# Reading a nanobody interface on SRP19, swap by swap

A lysine near the end of a helix marks this site: both CDR2 and CDR3 of the starting nanobody reach toward it, and more lysines and arginines surround it. The target is the signal recognition particle 19 kDa protein (SRP19) from Methanobacteriaceae, and the binder is a 121-residue nanobody. All structures and binding effects described here come from computation, and none has been measured.

Target sequence: MNLIIWPTYLDSRKSRSEGRRVPLEYAVESPTASEILRAARKLQLEASMESDRAYPPSWWESSGRVVVEYNGKKSELLPKIARLVRSSRKR

Starting binder: QVQLQESGGGLVQAGGSLRLSCAASGRGLSNLQIGWFRQAPGTEREFVAAILWSEGLTYYADSVKGRFTISIDKAKNTVYLQMNSLKPEDTAVYYCAAADIKSYAEEFQYWGQGTQVTVSS

This is the structural model for those sequences.
């Protein structure tokens, strides 16, 4: 089954009503589709990026999106992606 | 450099359990994702499970979800794979593998030598 992941889902700058779908404790400031793609692949998931897509509620922010083959629950995967993006960023 | 050494493989009847261990040594262990792949004869190596060293995030292949549990004992620098409800199709050489999560590379970079698990019917 294909799951669509928009960067807004993981974005600490966004409220839940603006599209964030993970708790702030896992969220990441201004996540990119590229970071999400790498995280999905590090989790050993088949994933691809669609660079020309804009998230409808924030259409003016061209973000792209990631398509992931995943047979589990989105609510279980999104926090894992977010945590891995955050851990990969640490300086 | 990271070094990995597996142990705990063996012969077990279907429905049984085994626990694999992967002892890790070297630098930068806290930056690792570390886990298990397996390979049966004539097949490609497949992912089984992994854990992030520092925060403990786990993830599993669909084929083992609910039956296998990965865990870490940081005091012993050892990652465990508890394998329950084993099936003949779980028969394979199991490899411990690790990757630096801060690396741009998406692939696991460090590999153990493997330990044989055989599940008889």
């Amino acid at each position: 089954m294909n799951l669509i992941i928009w960067p807004t889902y993981l974005d600490s700058r966004k409220s839940r009503s603006e599209g964030r779908r993970v708790p702030l404790e896992y969220a990441v400031e201004s996540p990119t589709a590229s970071e999400i793609l790498r995280a999905a692949r590090k989790l050993q998931l088949e994933a691809s990026m669609e660079s020309d897509r804009a998230y409808p509620p924030s259409w003016w922010e061209s973000s792209g999106r990631v398509v992931v083959e995943y047979n589990g629950k989105k609510s279980e995967l999104l926090p894992k992606i977010a945590r891995l993006v955050r851990s990969s960023r640490k300086r | 450099q990271v070094q990995l050494q597996e142990s705990g493989g063996g012969l077990v009847q279907a429905g049984g359990s085994l626990r694999l261990s992967c002892a890790a040594s070297g630098r930068g262990l806290s930056n690792l994702q570390i886990g298990w792949f397996r390979q049966a004869p004539g097949t490609e190596r497949e992912f089984v499970a992994a854990i992030l060293w520092s925060e403990g995030l786990t993830y599993y292949a669909d084929s083992v979800k609910g039956r296998f549990t990965i865990s870490i004992d940081k005091a012993k620098n050892t990652v465990y794979l508890q394998m329950n409800s084993l099936k003949p199709e779980d028969t394979a050489v199991y490899y411990c593998a690790a990757a630096d999560i801060k690396s741009y590379a998406e692939e696991f970079q460090y590999w153990g030598q493997g330990t044989q698990v055989t599940v008889s019917s």

Residues are numbered sequentially along each chain, with no antibody numbering scheme. Each design makes one swap in the incumbent, the best binder so far, and is compared with it.

## Design 1: I101V

The binder's Ile101, in CDR3, rests against the target's Ser87, and its backbone hydrogen-bonds to the target's Lys42 (the lysine above) and Ser88. The predicted effect of I101V on binding is unfavorable, so the starting design stays.

The variant settles into no reliable pose, leaving no contacts to read. Valine is one carbon smaller, and this interface may be too marginal to spare that bulk.

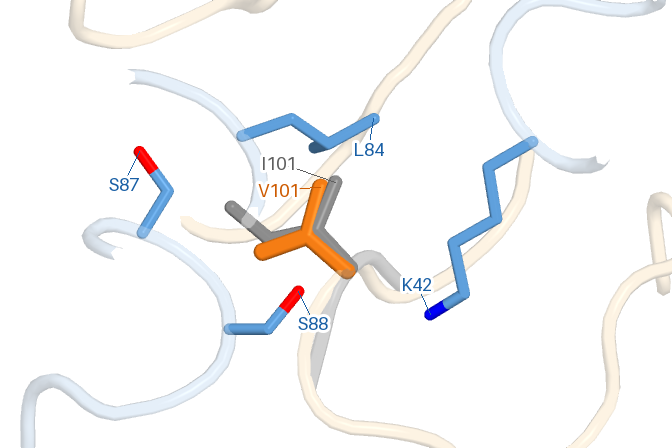
I101V near the target's Lys42, Leu84, Ser87 and Ser88, with the old side chain gray, the new one orange and target residues blue. The close-ups each come from a single predicted structure, whose polar contacts are dashed; the text counts only contacts that most of the models share.

## Design 2: L57M

In CDR2, the binder's Leu57 lies against the target's Lys80 and Arg83. L57M yields a tighter predicted binder and becomes the incumbent.

Met57 touches the same residues. Lysine and arginine have long hydrocarbon stems beneath their charged tips, and flexible, unbranched methionine probably lies along them more comfortably than leucine does.

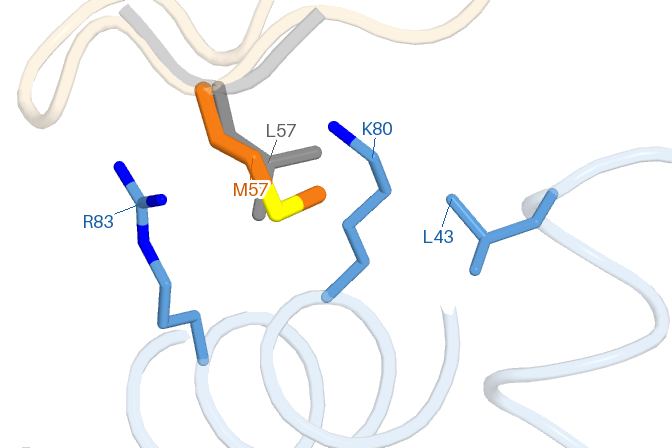
L57M beside the target's Leu43, Lys80 and Arg83.

## Design 3: Y59W

The binder's Tyr59, also in CDR2, touches the target's Leu43 and hydrogen-bonds to the backbone of Lys42. The Y59W variant is predicted to bind more tightly than the incumbent, and the swap is kept.

Trp59 still contacts Leu43, and the hydrogen bond moves to that residue's backbone. The larger ring likely covers more nonpolar surface while retaining a hydrogen-bond donor.

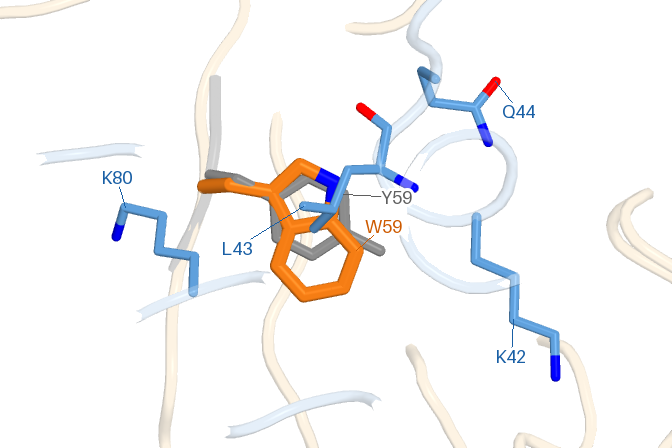
Y59W with the target's Lys42, Leu43, Gln44 and Lys80.

## Design 4: L52Y

The binder's Leu52, in CDR2, makes a hydrophobic contact with the target's Leu84. In the predictions, L52Y underperforms the incumbent by a wide margin and is dropped.

Tyr52 still meets Leu84, and the binder's Glu55 even gains a hydrogen bond to the target's Ser87, so the contacts do not explain the loss. A rigid ring with a polar tip may fit poorly where leucine sat.

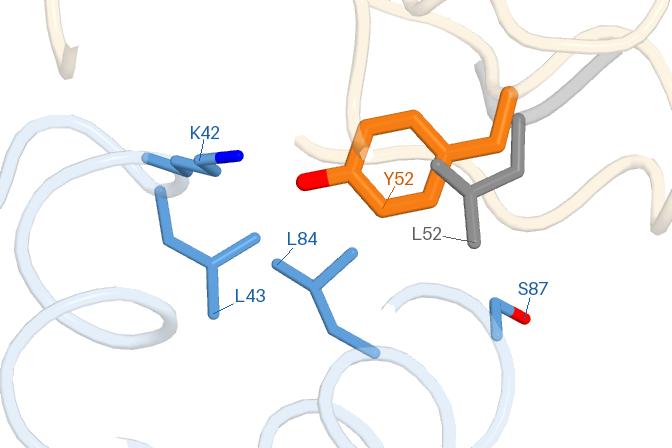
L52Y among the target's Lys42, Leu43, Leu84 and Ser87.

## Design 5: G56E

The binder's Gly56, in CDR2, only grazes the target's Arg83. G56E has essentially no predicted effect on binding, and glycine stays.

Glu56 finds no lasting partner, although the binder's Glu55 picks up a hydrogen bond to the target's Ser87. An added negative charge seems to offer little, even on this basic surface, when it has nothing to pair with.

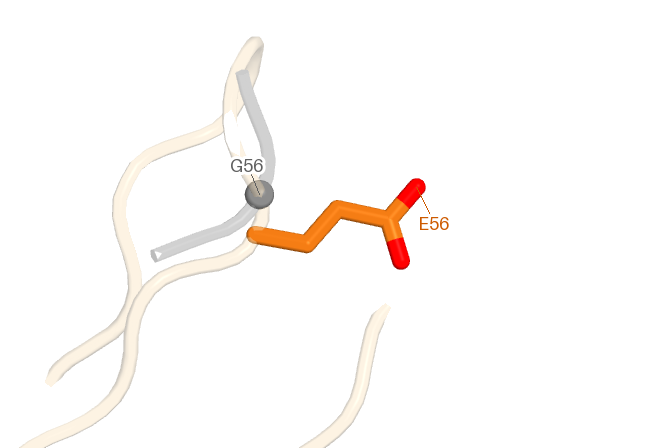
G56E, with no target residue close enough to be drawn.

## Design 6: M57F

The binder's Met57 runs along the target's Lys80 and Arg83. M57F gives a looser predicted binder and is set aside.

Phe57 keeps both contacts and reaches the target's Tyr26, while the binder's Asp62 gains a hydrogen bond to the target's Asn71. However, the binder's Leu52 loses the target's Leu84, and CDR3 loses hydrogen bonds to the target's Ser87 and Ser88. The stiff ring appears to shift the binder, trading central contacts for peripheral ones.

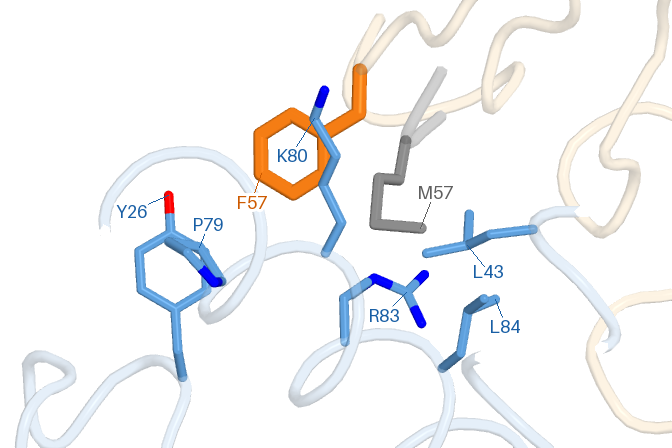
M57F with the target's Tyr26, Leu43, Pro79, Lys80, Arg83 and Leu84.

## Design 7: M57Q

The same methionine, against the target's Lys80 and Arg83, now becomes glutamine. This variant is expected to bind far less tightly than the incumbent, so Met57 remains.

No trustworthy pose emerges. Glutamine resembles methionine in length and flexibility but ends in a polar amide. Taken with leucine and phenylalanine, this suggests that the position needs both nonpolar character and an adaptable shape.

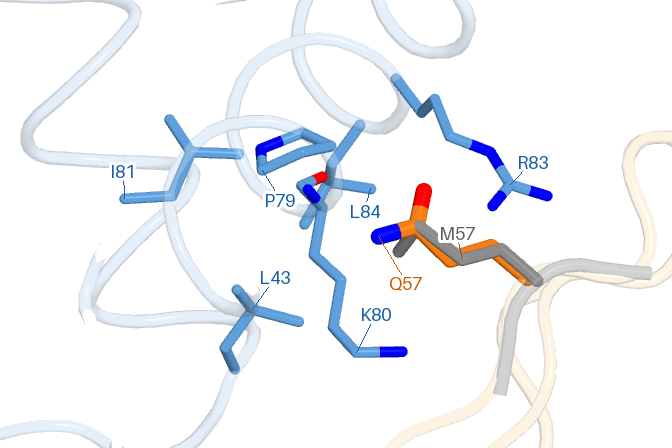
M57Q laid onto the earlier design's pose, near the target's Leu43, Pro79, Lys80, Ile81, Arg83 and Leu84.

## Design 8: Q33L

In CDR1, the binder's Gln33 makes only glancing contact with the target's Lys42. Q33L outperforms the incumbent in the predictions and is carried forward.

Leu33 sits against Lys42, plausibly along its hydrocarbon stem. The binder's Trp59 now reaches the target's Leu77, its Ile101 reaches Leu84, and its Glu55 rests on Arg83, though Ile101 gives up its backbone hydrogen bond to Lys42. Replacing the amide with a nonpolar group seems to seat the surrounding interface more snugly.

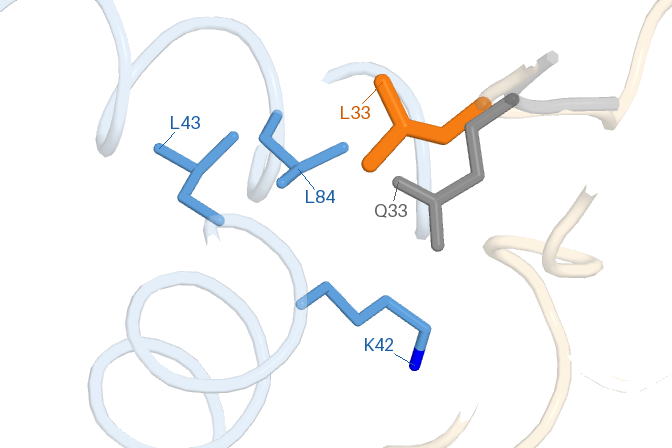
Q33L next to the target's Lys42, Leu43 and Leu84.

## Design 9: I101G

The binder's Ile101 now contacts the target's Leu84, Ser87 and Ser88, with a backbone hydrogen bond to Ser88. The computed effect of I101G is strongly unfavorable, and isoleucine stays.

Gly101 merely brushes the target's Lys42 and Ser88, and the binder's Lys102 loses its hold on Ser88. A new salt bridge from the binder's Glu55 to the target's Lys90 does not compensate. Removing the side chain probably leaves a gap and loosens the loop.

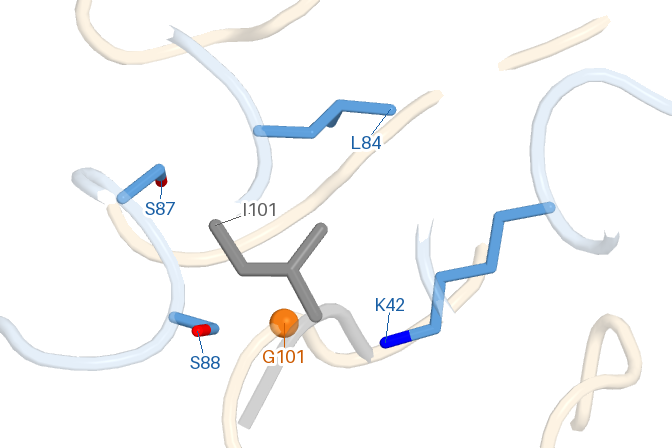
I101G with the target's Lys42, Leu84, Ser87 and Ser88.

## Design 10: I101V

Valine again replaces the binder's Ile101 against the target's Leu84, Ser87 and Ser88, this time in a binder carrying Q33L+L57M+Y59W. The swap yields a predicted binder about equivalent to the incumbent, which is retained.

Val101 touches the same residues, though its backbone hydrogen bond to Ser88 is gone, as is that of the binder's Lys102. The contrast with Design 1 suggests that the improved interface can absorb a small loss of bulk. A swap's effect depends on its background.

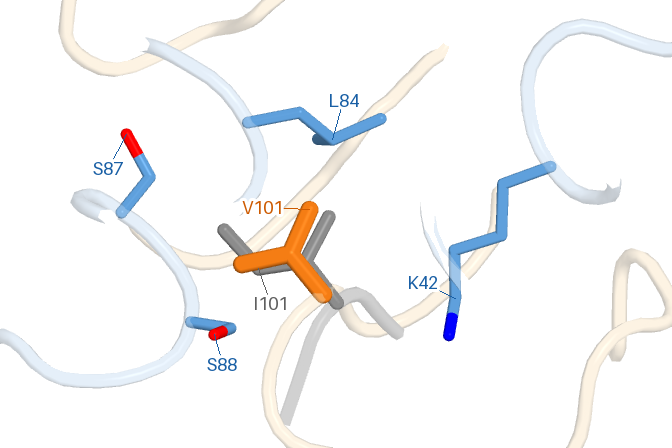
I101V in the updated binder, near the target's Lys42, Leu84, Ser87 and Ser88.

## Design 11: K102R

The binder's Lys102, in CDR3, touches the target's Ser88 and hydrogen-bonds to the backbone of Ser87, Ser88 and Lys90, at the end of a helix. The K102R variant is predicted to bind about as tightly as the incumbent and is not adopted.

Arg102 lies against Ser88 and Lys90 without those hydrogen bonds. Its broader contact may offset them, or they may contribute little to begin with.

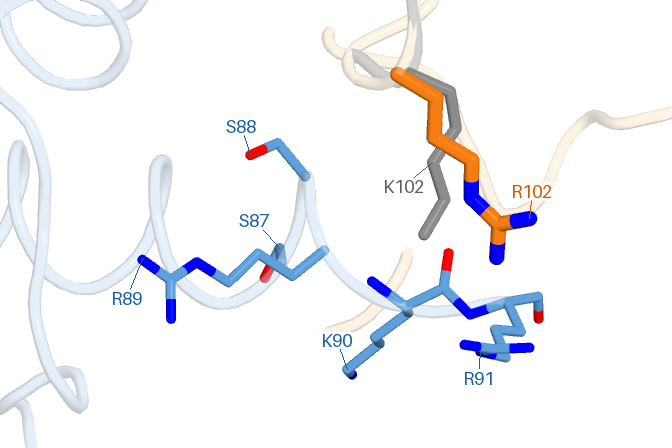
K102R beside the target's Ser87, Ser88, Arg89, Lys90 and Arg91.

## Design 12: I101L

The binder's Ile101, against the target's Leu84, Ser87 and Ser88, becomes its isomer leucine. I101L falls short of the incumbent in the predictions and is dropped.

Leu101 keeps those neighbors and adds the target's Lys42, but backbone hydrogen bonds are lost from position 101 to Ser88 and from the binder's Ser103 to Lys42. Isoleucine and valine both branch right next to the backbone, and leucine's more distant branch may nudge the loop out of place.

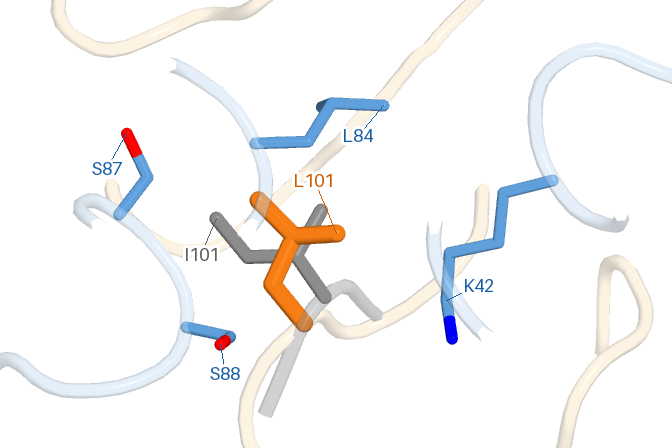
I101L among the target's Lys42, Leu84, Ser87 and Ser88.

## Design 13: I101F

An aromatic ring now takes the place of the binder's Ile101 beside the target's Leu84, Ser87 and Ser88. The predicted effect of I101F is sharply unfavorable, so the incumbent stands.

Phe101 touches the target's Lys42, Leu84 and Ser88 but loses Ser87. The binder's Glu55 and Lys102 also stop resting on the target's Arg83 and Ser88, respectively. The ring is probably too large for this space, just as glycine is too small.

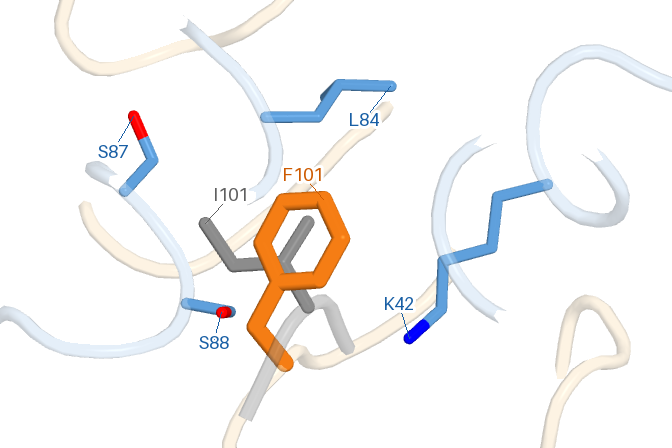
I101F with the target's Lys42, Leu84, Ser87 and Ser88.

## Design 14: F108R

The binder's Phe108, in CDR3, has only faint contact with the target's Lys42 and Gln44. F108R produces a much looser predicted binder and is discarded.

The variant has no dependable pose, so any explanation is tentative. Phenylalanine may support CDR3 from within the binder, and arginine would also bring positive charge close to the target's Lys42.

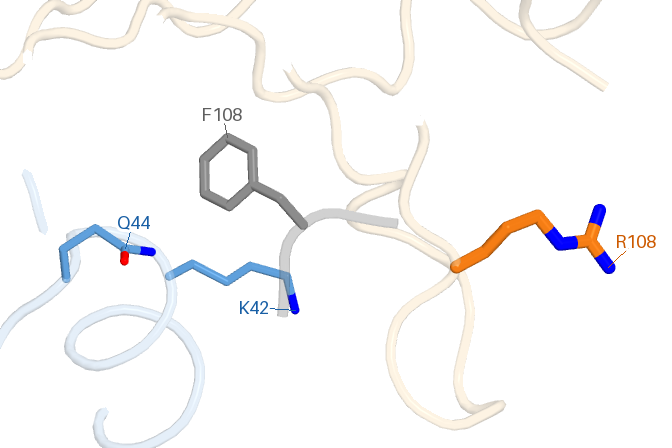
F108R laid onto the earlier design's pose, near the target's Lys42 and Gln44.

## Design 15: T58S

The binder's Thr58, in CDR2, hydrogen-bonds through its backbone to the target's Lys80. The T58S variant is expected to bind about as well as the incumbent, and threonine stays.

Ser58 makes the same bond. Because the contact belongs to the backbone, the missing methyl group probably matters little.

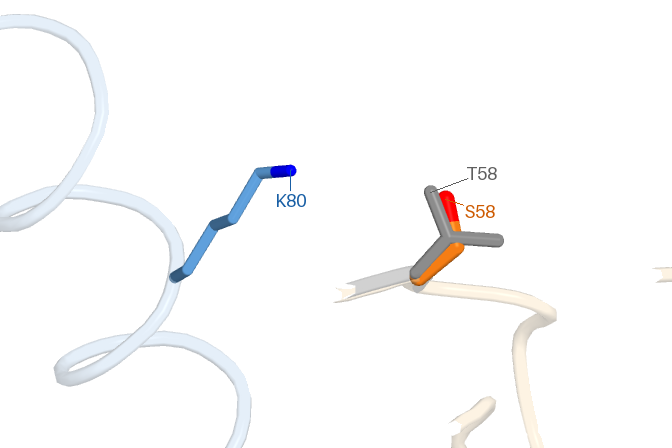
T58S beside the target's Lys80.

## Design 16: Y104R

The binder's Tyr104, in CDR3, leans on the target's Arg38. Y104R roughly matches the incumbent in the predictions and is not kept.

Arg104 also lies against Arg38, despite their like charges. Arginines can stack their flat ends, and surrounding water may soften the repulsion.

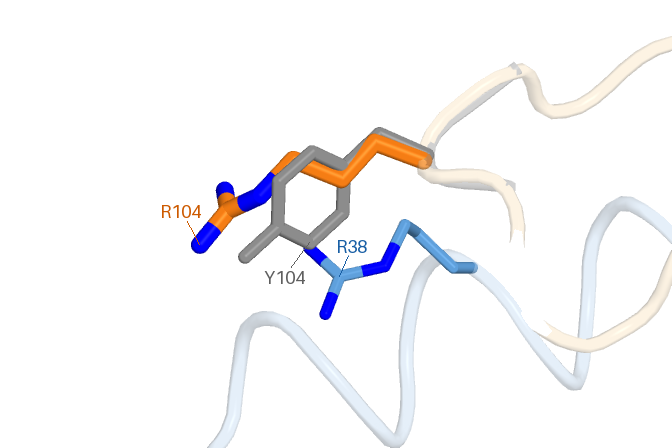
Y104R next to the target's Arg38.

## The resulting binder

The best design overall is Q33L+L57M+Y59W, which is predicted to bind far better than the start and has a confidently modelled interface.

Final binder: QVQLQESGGGLVQAGGSLRLSCAASGRGLSNLLIGWFRQAPGTEREFVAAILWSEGMTWYADSVKGRFTISIDKAKNTVYLQMNSLKPEDTAVYYCAAADIKSYAEEFQYWGQGTQVTVSS

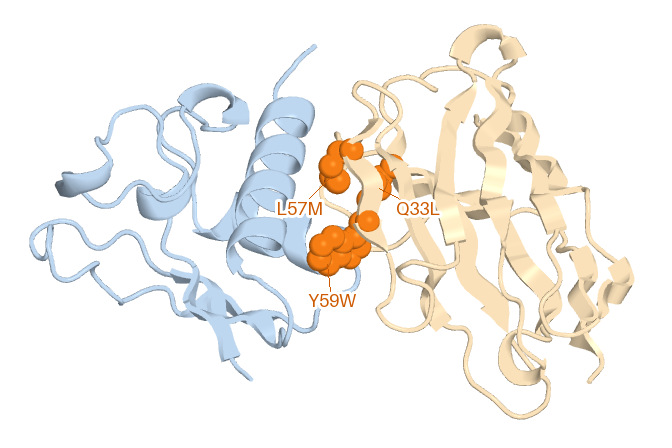
The whole final complex, with the target pale blue, the binder pale orange and the side chains that differ from the start as orange spheres.

## What this target wants

The predictions favor nonpolar side chains fitted against the target's leucines and the stems of its basic residues. On the binder, that means leucine at 33 against the target's Lys42, flexible methionine at 57 along Lys80 and Arg83, and leucine at 52 on Leu84. Tryptophan at 59 hydrogen-bonds to the backbone of the target's Leu43 and, in the final model, also covers Leu45, Tyr70, Leu77 and Lys80. Position 101 favors isoleucine against the target's Leu84, Ser87 and Ser88, with valine tolerated only in the improved binder.

Salt bridges join the binder's Glu55, Lys65 and Glu106 to the target's Arg83, Glu76 and Arg41, respectively, though no swap tests their worth. Binder positions 56, 58, 102 and 104 each accept the one alternative tried, without predicted gain.

The predictions argue against tyrosine at 52, phenylalanine or glutamine at 57, and glycine, leucine or phenylalanine at 101. They also disfavor arginine in place of the binder's Phe108, however slight that residue's contact with the target.